Biochemist: The target is a DNA-binding MarR family transcriptional regulator from Rhizomicrobium: MPKTIQNDLPFVLHDVARLMRTRFDQYARQFGMTRAQCVTLMKLECRPGMSQTELAAILEVEPITVARLIDRLEASGFVERRPDPSDRRMHRLHLLPAATPLIAEIDKYRAMAVAKLREVVDPADWEAAHRVLLQFKETLLTEGFGAPEGDQS

The starting design is a 90-residue minibinder: SSPGVEKLMKEVKALIKKAQKLLDEGIIQVDTPKGRKLMKEVKKFVKKAQKVLPDNKDIKEKVKALLEAKTMKQLFVALRLMEPALEAVM

Predicted structure:
């Protein structure tokens, strides 16, 4: 690939996203947590009582990966499996109170990280970038993007 | 920053090291001889912290997390969360 492609907009966007994930991983390790564990706690806060299958779909990872993740969170005392009242064979995932201050601290970190990024650009540029990225997202969600009609094997 | 808060910061860092050591030794539950010994030290820290730190919802919640920890991982995380709370007061 030409060296100029690594500085084009899609490559820079990818790198920024990767660096943000890397910084979050470094932060989460201070608490003995992985990014996946922290994201799981945040998803369960938004949607209590989901199953492991539903969580695996949301995280876009293999079921065995979610099962191991939940086992560790349960052993640590941040999540519990509860029987579904209407189907005792199904288990629903719930946060335990010990997770609340951790989630609050994660939210504070995310707000601080955003604030630091805002400091290096004019507010108008930030708003323009946000608008542009939302347009990119909508375009990428459009059915048929990136998949040539009739040429796919 | 307050000399009392700086002393608390040194104490919490020492408690974090002790908690990490117990985790490294495979101690899972606080309700063990080594975990109870550490929890006794944590309770002394909390008494000092309550005298020095502001009595707000954030501090109350973090103190509760320390005192109610049942696993060594919960205790470790609660101790690590005290660091930024102390920094905010410094």
């Amino acid at each position: 690939m030409p060296k100029t492609i690594q500085n084009d907009l899609p490559f820079v966007l990818h790198d920024v996203a990767r660096l943000m994930r890397t910084r979050f991983d470094q932060y989460a390790r201070q608490f003995g947590m992985t990014r996946a564990q922290c994201v799981t706690l945040m998803k369960l806060e938004c949607r209590p009582g989901m199953s492991q299958t539903e969580l695996a779909a949301i995280l876009e990872v293999e079921p065995i990966t979610v099962a191991r993740l939940i086992d560790r969170l349960e052993a640590s005392g941040f999540v519990e499996r509860r029987p579904d009242p209407s189907d005792r064979r199904m288990h629903r995932l719930h946060l335990l109170p010990a997770a609340t201050p951790l989630i609050a601290e994660i939210d504070k970190y995310r707000a601080m990280a955003v604030a630091k990024l805002r400091e290096v650009v004019d507010p108008a540029d930030w708003e323009a970038a946000h608008r542009v990225l939302l347009q990119f997202k909508e375009t990428l969600l459009t059915e048929g993007f990136g998949a040539p009609e009739g040429d796919q094997s | 920053s307050s000399p009392g808060v700086e002393k608390l910061m040194k104490e919490v860092k020492a408690l974090i090291k002790k908690a990490q050591k117990l985790l490294d030794e495979g101690i899972i539950q606080v309700d063990t001889p080594k975990g109870r010994k550490l929890m006794k030290e944590v309770k002394k820290f909390v008494k000092k912290a309550q005298k020095v730190l502001p009595d707000n919802k954030d501090i109350k919640e973090k103190v509760k997390a320390l005192l109610e920890a049942k696993t060594m991982k919960q205790l470790f995380v609660a101790l690590r969360l005290m660091e930024p709370a102390l920094e905010a007061v410094m």

Where do they meet?

Structural biologist: At a target patch where nonpolar F31, F78, A98, P101 and L102 lie beside Q30, G32, S76, G77 and the charged E105 and K108. The binder mainly presents helix 4, through K73, Q74, F76, V77, R80 and L81, along with loop residue T71 and K62 on helix 3. All structures and effects on binding here are computed estimates, untested by experiment.

Biochemist: With the starting design as the baseline, is the binder swap L81E a downgrade?

Structural biologist: Yes, a predicted downgrade. L81 rests against the target's F31, P101, L102 and E105, whereas the glutamate candidate has no reliable placement. A negative charge probably suits neither those nonpolar neighbors nor the acidic E105.

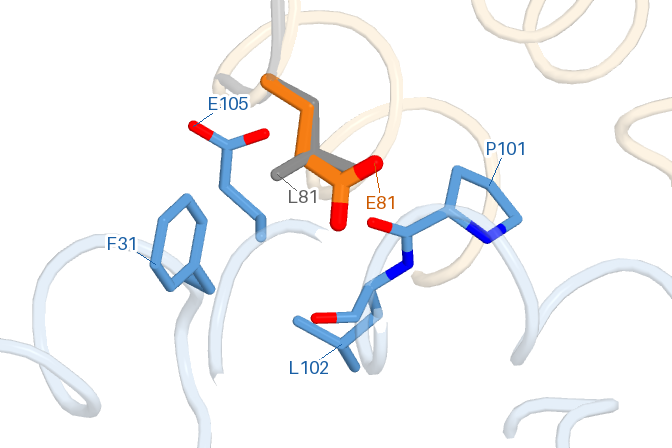
L81E laid onto the baseline pose, with the old side chain gray, the new one orange, and target residues F31, P101, L102 and E105 blue. The close-ups each come from a single predicted structure, whose polar contacts are dashed; only those that persist from model to model count as bonds in the text.

Biochemist: Is Q74S a gain or a loss for binding?

Structural biologist: Seemingly a loss, as modeled. Q74 hydrogen-bonds to the target's G77 backbone and lies against G77, F78 and A98. With serine, the binding geometry is uncertain. It can form hydrogen bonds, but may be too short to reach the same partners.

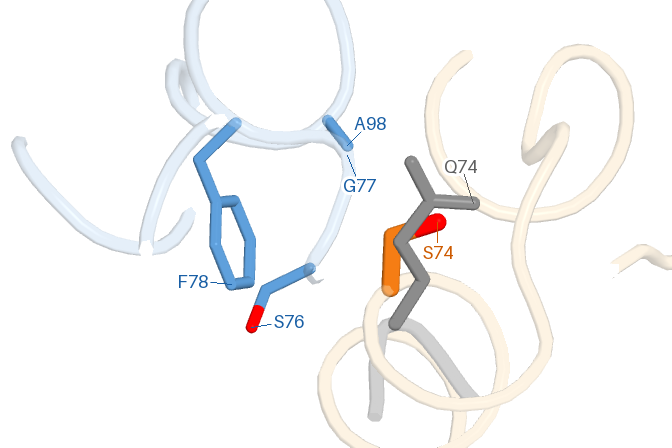
Q74S beside target residues S76, G77, F78 and A98.

Biochemist: Briefly: Q74K and binding?

Structural biologist: It is predicted to impair it. No dependable pose emerges to replace glutamine's contacts around the target's G77. Lysine has ample reach, so length alone seems insufficient, and the neutral amide may be what matters.

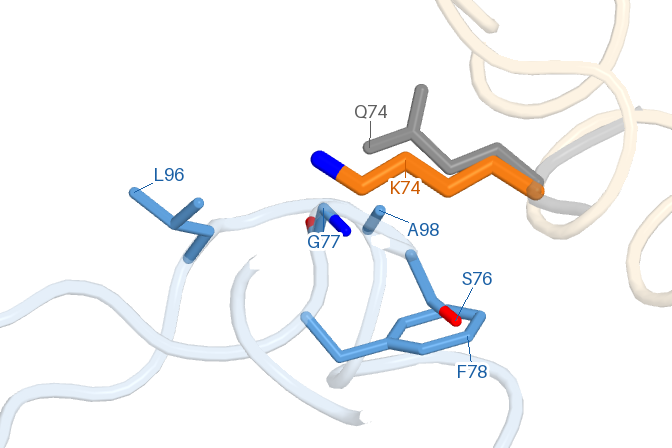
Q74K laid onto the baseline pose, near target residues S76, G77, F78, L96 and A98.

Biochemist: Would the V77F candidate outcompete the baseline for the target?

Structural biologist: No, it is expected to lose. V77 nestles against the target's F78 and L102, while the phenylalanine candidate cannot be placed with confidence. Both side chains are hydrophobic, which suggests the ring is too bulky for the space.

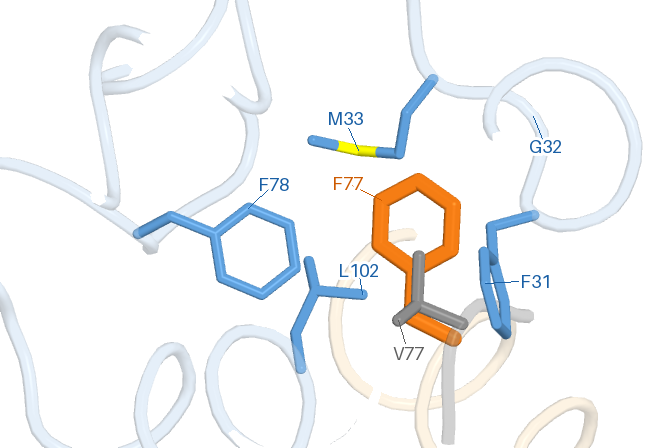
V77F among target residues F31, G32, M33, F78 and L102.

Biochemist: How does K73Q change affinity?

Structural biologist: It raises predicted affinity greatly, and this candidate becomes the baseline. K73 hydrogen-bonds to the target's G32 backbone and contacts G32 and S76. Q73 keeps the S76 contact but bonds to the F31 backbone instead. An amide can both donate and accept hydrogen bonds and is easier to bury than a charge, which may suit this stretch of backbone.

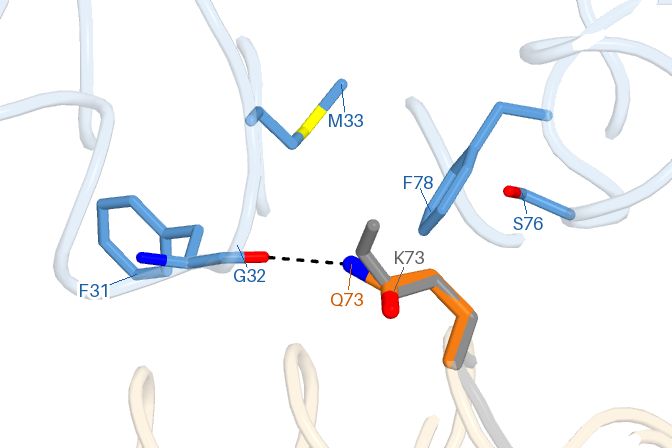
K73Q beside target residues F31, G32, M33, S76 and F78.

Biochemist: True or false: E61K, K62M, Q73S and R80H together strengthen binding.

Structural biologist: False; predicted binding gets far weaker, with no trustworthy pose. In the baseline, E61 grazes the target's T100 and P101, and K62 forms a salt bridge with its E105 while lying near the like-charged K108. Q73 and R80 hydrogen-bond to the target backbone at F31 and Q30, respectively. Methionine cannot make that bridge, and serine and histidine may fall short of the backbone, but no single swap can be blamed.

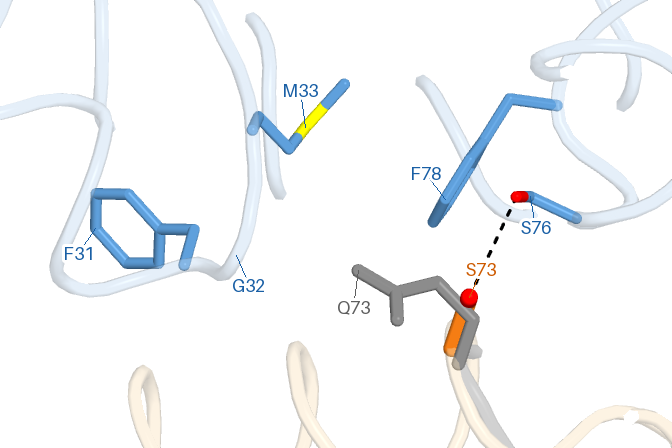
Q73S, one of this candidate's swaps, near target residues F31, G32, M33, S76 and F78.

Biochemist: Should Q50E be considered a downgrade from the baseline?

Structural biologist: No, the prediction is essentially a lateral move, so the baseline stands. Position 50 is on helix 2, where neither glutamine nor glutamate has a consistent contact with the target.

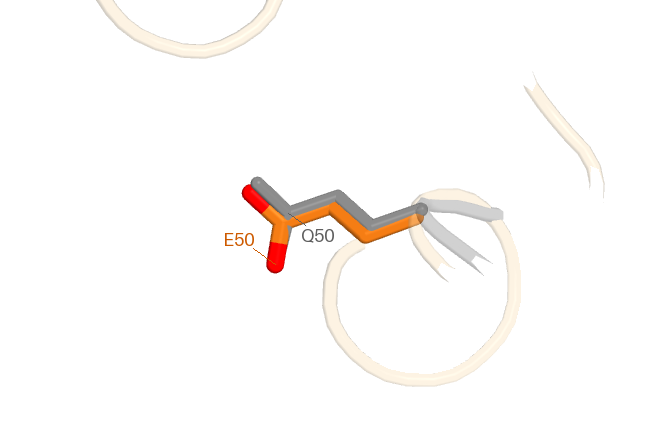
Q50E, with no target residue close enough to be drawn.

Biochemist: In your view, is V77E a gain or a loss?

Structural biologist: A large predicted loss. In this baseline, V77 sits among the target's F31, F78 and L102, and glutamate leaves the complex without a convincing arrangement. Burying a charge there is probably costly. Taken with V77F, this suggests the position needs something both compact and nonpolar.

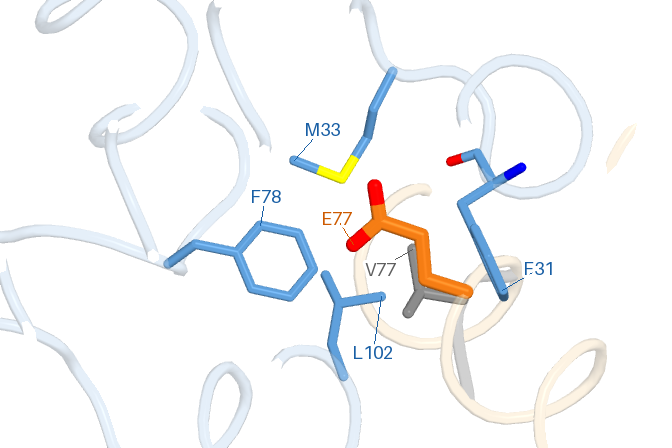
V77E laid onto the baseline pose, among target residues F31, M33, F78 and L102.

Biochemist: In brief, what does Q73N do to binding?

Structural biologist: It impairs modeled binding severely. Q73 bonds to the target's F31 backbone and touches S76, whereas the asparagine candidate has no well-defined pose. Asparagine carries the same amide on a chain one carbon shorter, so reach appears to matter as well as chemistry.

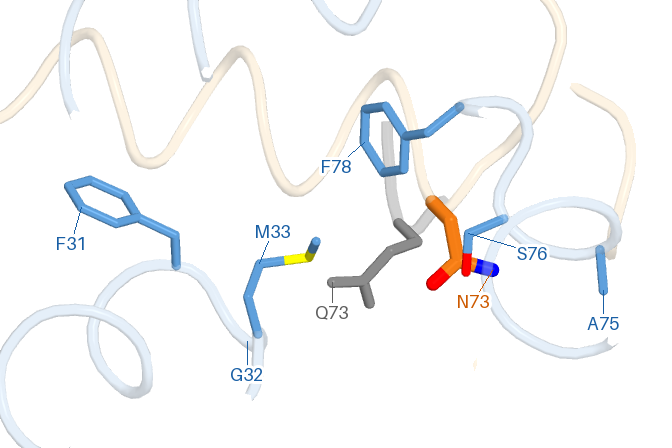
Q73N beside target residues F31, G32, M33, A75, S76 and F78.

Biochemist: Would a candidate with D58Y, E61D, T71S and L81F outcompete the baseline?

Structural biologist: No, it is predicted to lose badly, and its placement is unresolved. In the baseline, D58 on helix 3 forms a salt bridge with the target's K108, E61 skims its T100 and P101, T71 bonds to its S76 backbone, and L81 covers the patch around its F31. Losing the charge at 58 or crowding that patch with a ring could each hurt, but the effects cannot be separated.

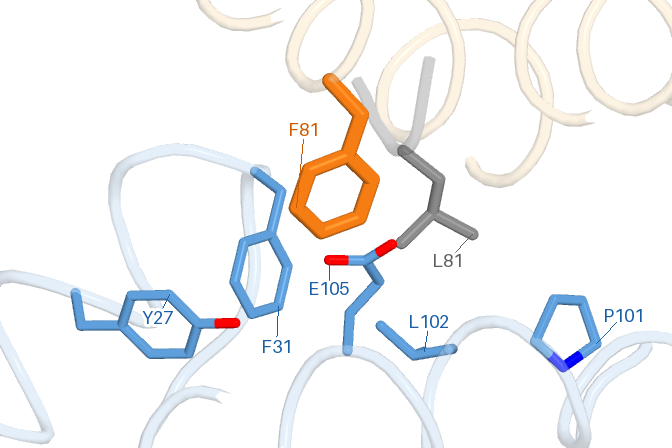
L81F, one of this candidate's swaps, near target residues Y27, F31, P101, L102 and E105.

Biochemist: How does D58E change affinity for the target?

Structural biologist: It probably raises it, by the prediction, and E58 joins Q73 in the baseline. Either acid forms a salt bridge with the target's K108 and lies near the like-charged E105. Glutamate's extra length might ease the geometry, but the unchanged contacts do not explain the gain.

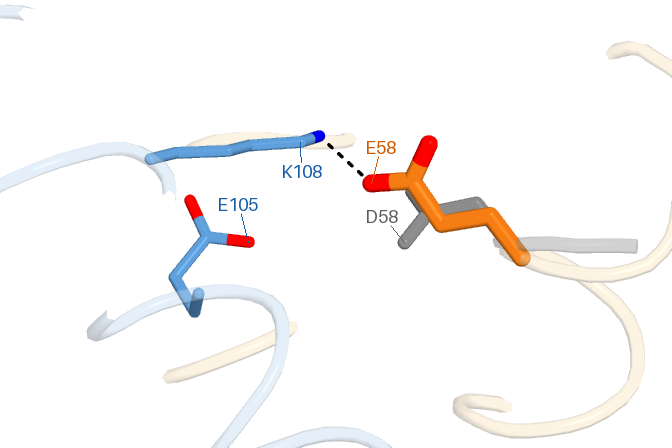
D58E beside target residues E105 and K108.

Biochemist: True or false: combining R36K, K44E, E58D and E61D strengthens binding.

Structural biologist: False; computed binding is essentially unchanged, and the baseline stays. Positions 36 and 44 on helix 2 make no lasting target contact before or after. D58 keeps the bridge to the target's K108, and D61 settles against its P101, which E61 only brushes. That could offset the return to aspartate at 58, though no candidate isolates it.

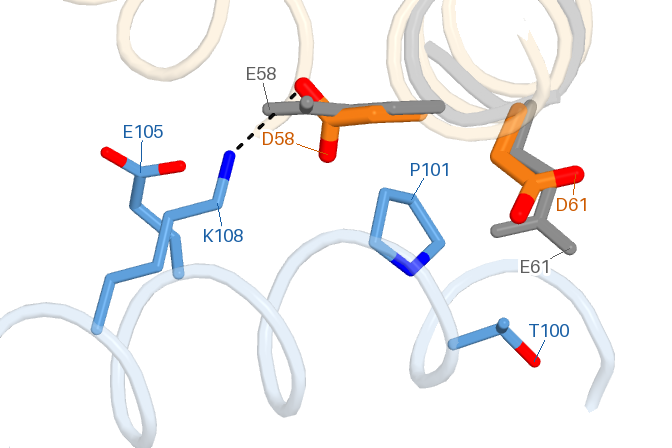
E58D and E61D near target residues T100, P101, E105 and K108.

Biochemist: Is A65V a downgrade?

Structural biologist: Yes, a steep one in the predictions. A65 on helix 3 only just reaches the target's P101, and valine presses against it. Elsewhere, Q73 gains contact with the target's F78, but Q74 loses its packing against G77, and L81 loses L102. The added bulk may nudge helix 4 out of its seat, so a closer local contact can come with a poorer overall fit.

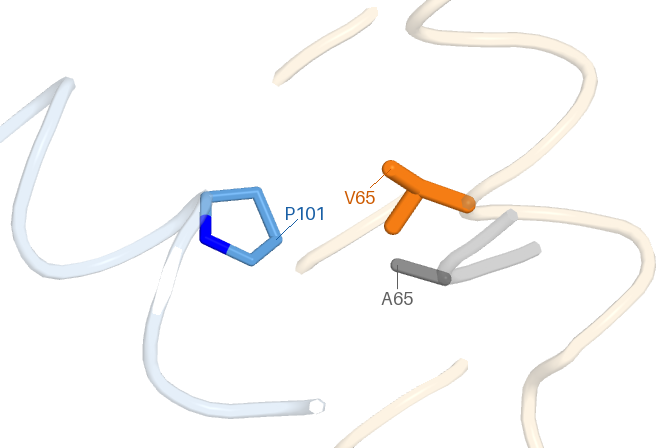
A65V beside target residue P101.

Biochemist: Is L81M a gain or a loss for binding?

Structural biologist: Seemingly a heavy loss, as computed. Methionine retains leucine's contacts with the target's F31, P101 and E105, but not L102. That modest change hardly explains so large a drop. Branched leucine may fill the space better than a flexible, unbranched chain.

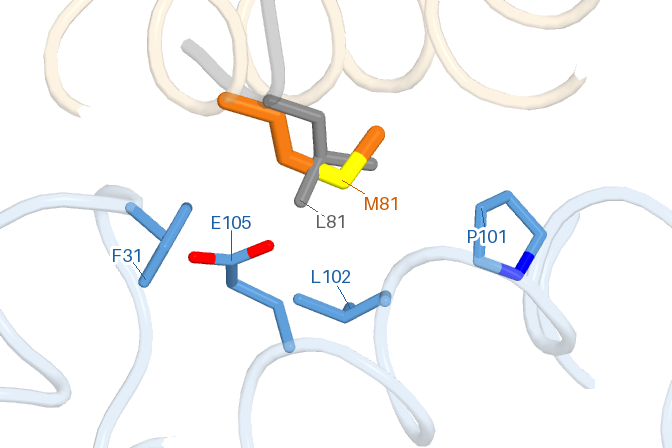
L81M among target residues F31, P101, L102 and E105.

Biochemist: Briefly: Q74E and binding?

Structural biologist: It is expected to impair it sharply, and no reliable pose remains. Glutamate is nearly glutamine's shape, but it brings a charge beside the target's F78 and A98 and cannot donate a hydrogen bond to the G77 backbone. With serine and lysine also worse, I infer a need for a neutral donor of the right length.

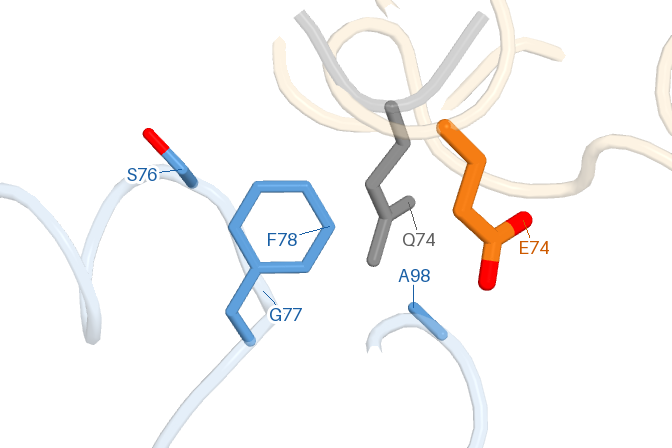
Q74E beside target residues S76, G77, F78 and A98.

Biochemist: Would a candidate with L23K, I28E, V46S and P84K outcompete the baseline?

Structural biologist: Yes, the prediction is that it plausibly would, and it becomes the baseline. P84 on helix 4 touches the target's E105; K84 keeps that contact, lies against F31 and hydrogen-bonds to Q30. On helix 1, K23 brushes the target's G32, where L23 has no persistent contact. Loop position 28 and position 46 on helix 2 stay out of the interface.

Meanwhile, Q73 adds a bond to the target's G32 backbone and a contact with F78. K62 loses its salt bridge to the target's E105, but the like-charge pairings of binder K62 with target K108 and binder E58 with target E105 also disappear. K84 is a tempting explanation, especially as proline tends to distort helices, but the credit belongs to the swaps as a group.

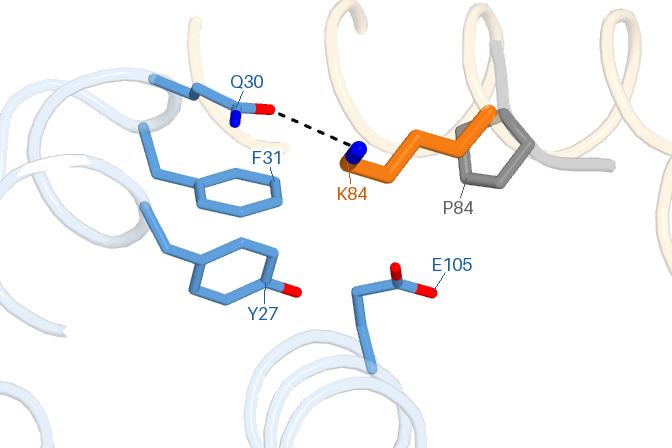
P84K, one of this candidate's swaps, near target residues Y27, Q30, F31 and E105.

Biochemist: Which design is best overall?

Structural biologist: That last candidate, which carries L23K, I28E, V46S, D58E, K73Q and P84K. It is predicted to bind far better than the start, with a confidently modeled interface.

Its sequence is: SSPGVEKLMKEVKALIKKAQKLKDEGIEQVDTPKGRKLMKEVKKFSKKAQKVLPDNKEIKEKVKALLEAKTMQQLFVALRLMEKALEAVM

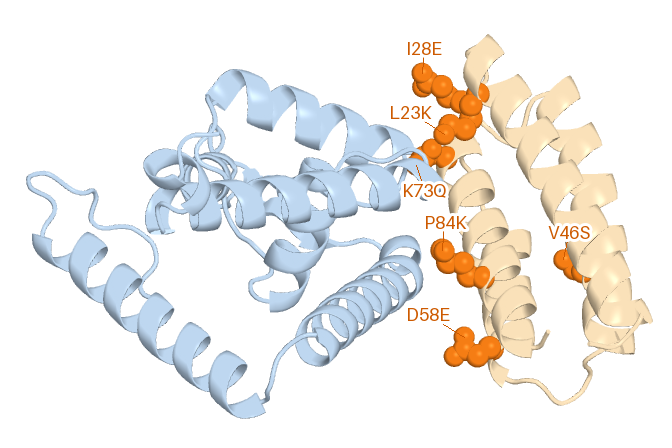
The whole final complex, with the target pale blue, the binder pale orange, and side chains that differ from the start as orange spheres.

Biochemist: What does this target want from a binder?

Structural biologist: The predictions favor a closely fitted nonpolar center on helix 4. F76 meets the target's F31, compact V77 sits among its F31, F78 and L102, and L81 covers its F31, P101 and E105. L81 lacks the L102 contact in the final design, so leucine's shape may count for more than that particular contact.

Around the center, they favor side chains that hydrogen-bond to the target's backbone: T71 to S76, Q73 to F31 and G32, Q74 to G77, and R80 to Q30. Glutamine is the best residue tried at both 73 and 74, while T71, F76 and R80 are never varied alone. At the edges, glutamate beats aspartate at 58 as a single swap, and lysine at 84 belongs to a favorable combination.

They argue against negative charge at 77 or 81, extra bulk at 65 or 77, shorter side chains at 73 or 74, and either charge at 74. Even conservative swaps such as Q73N and L81M carry large predicted costs, so a side chain here needs the right length and shape as well as the right chemistry.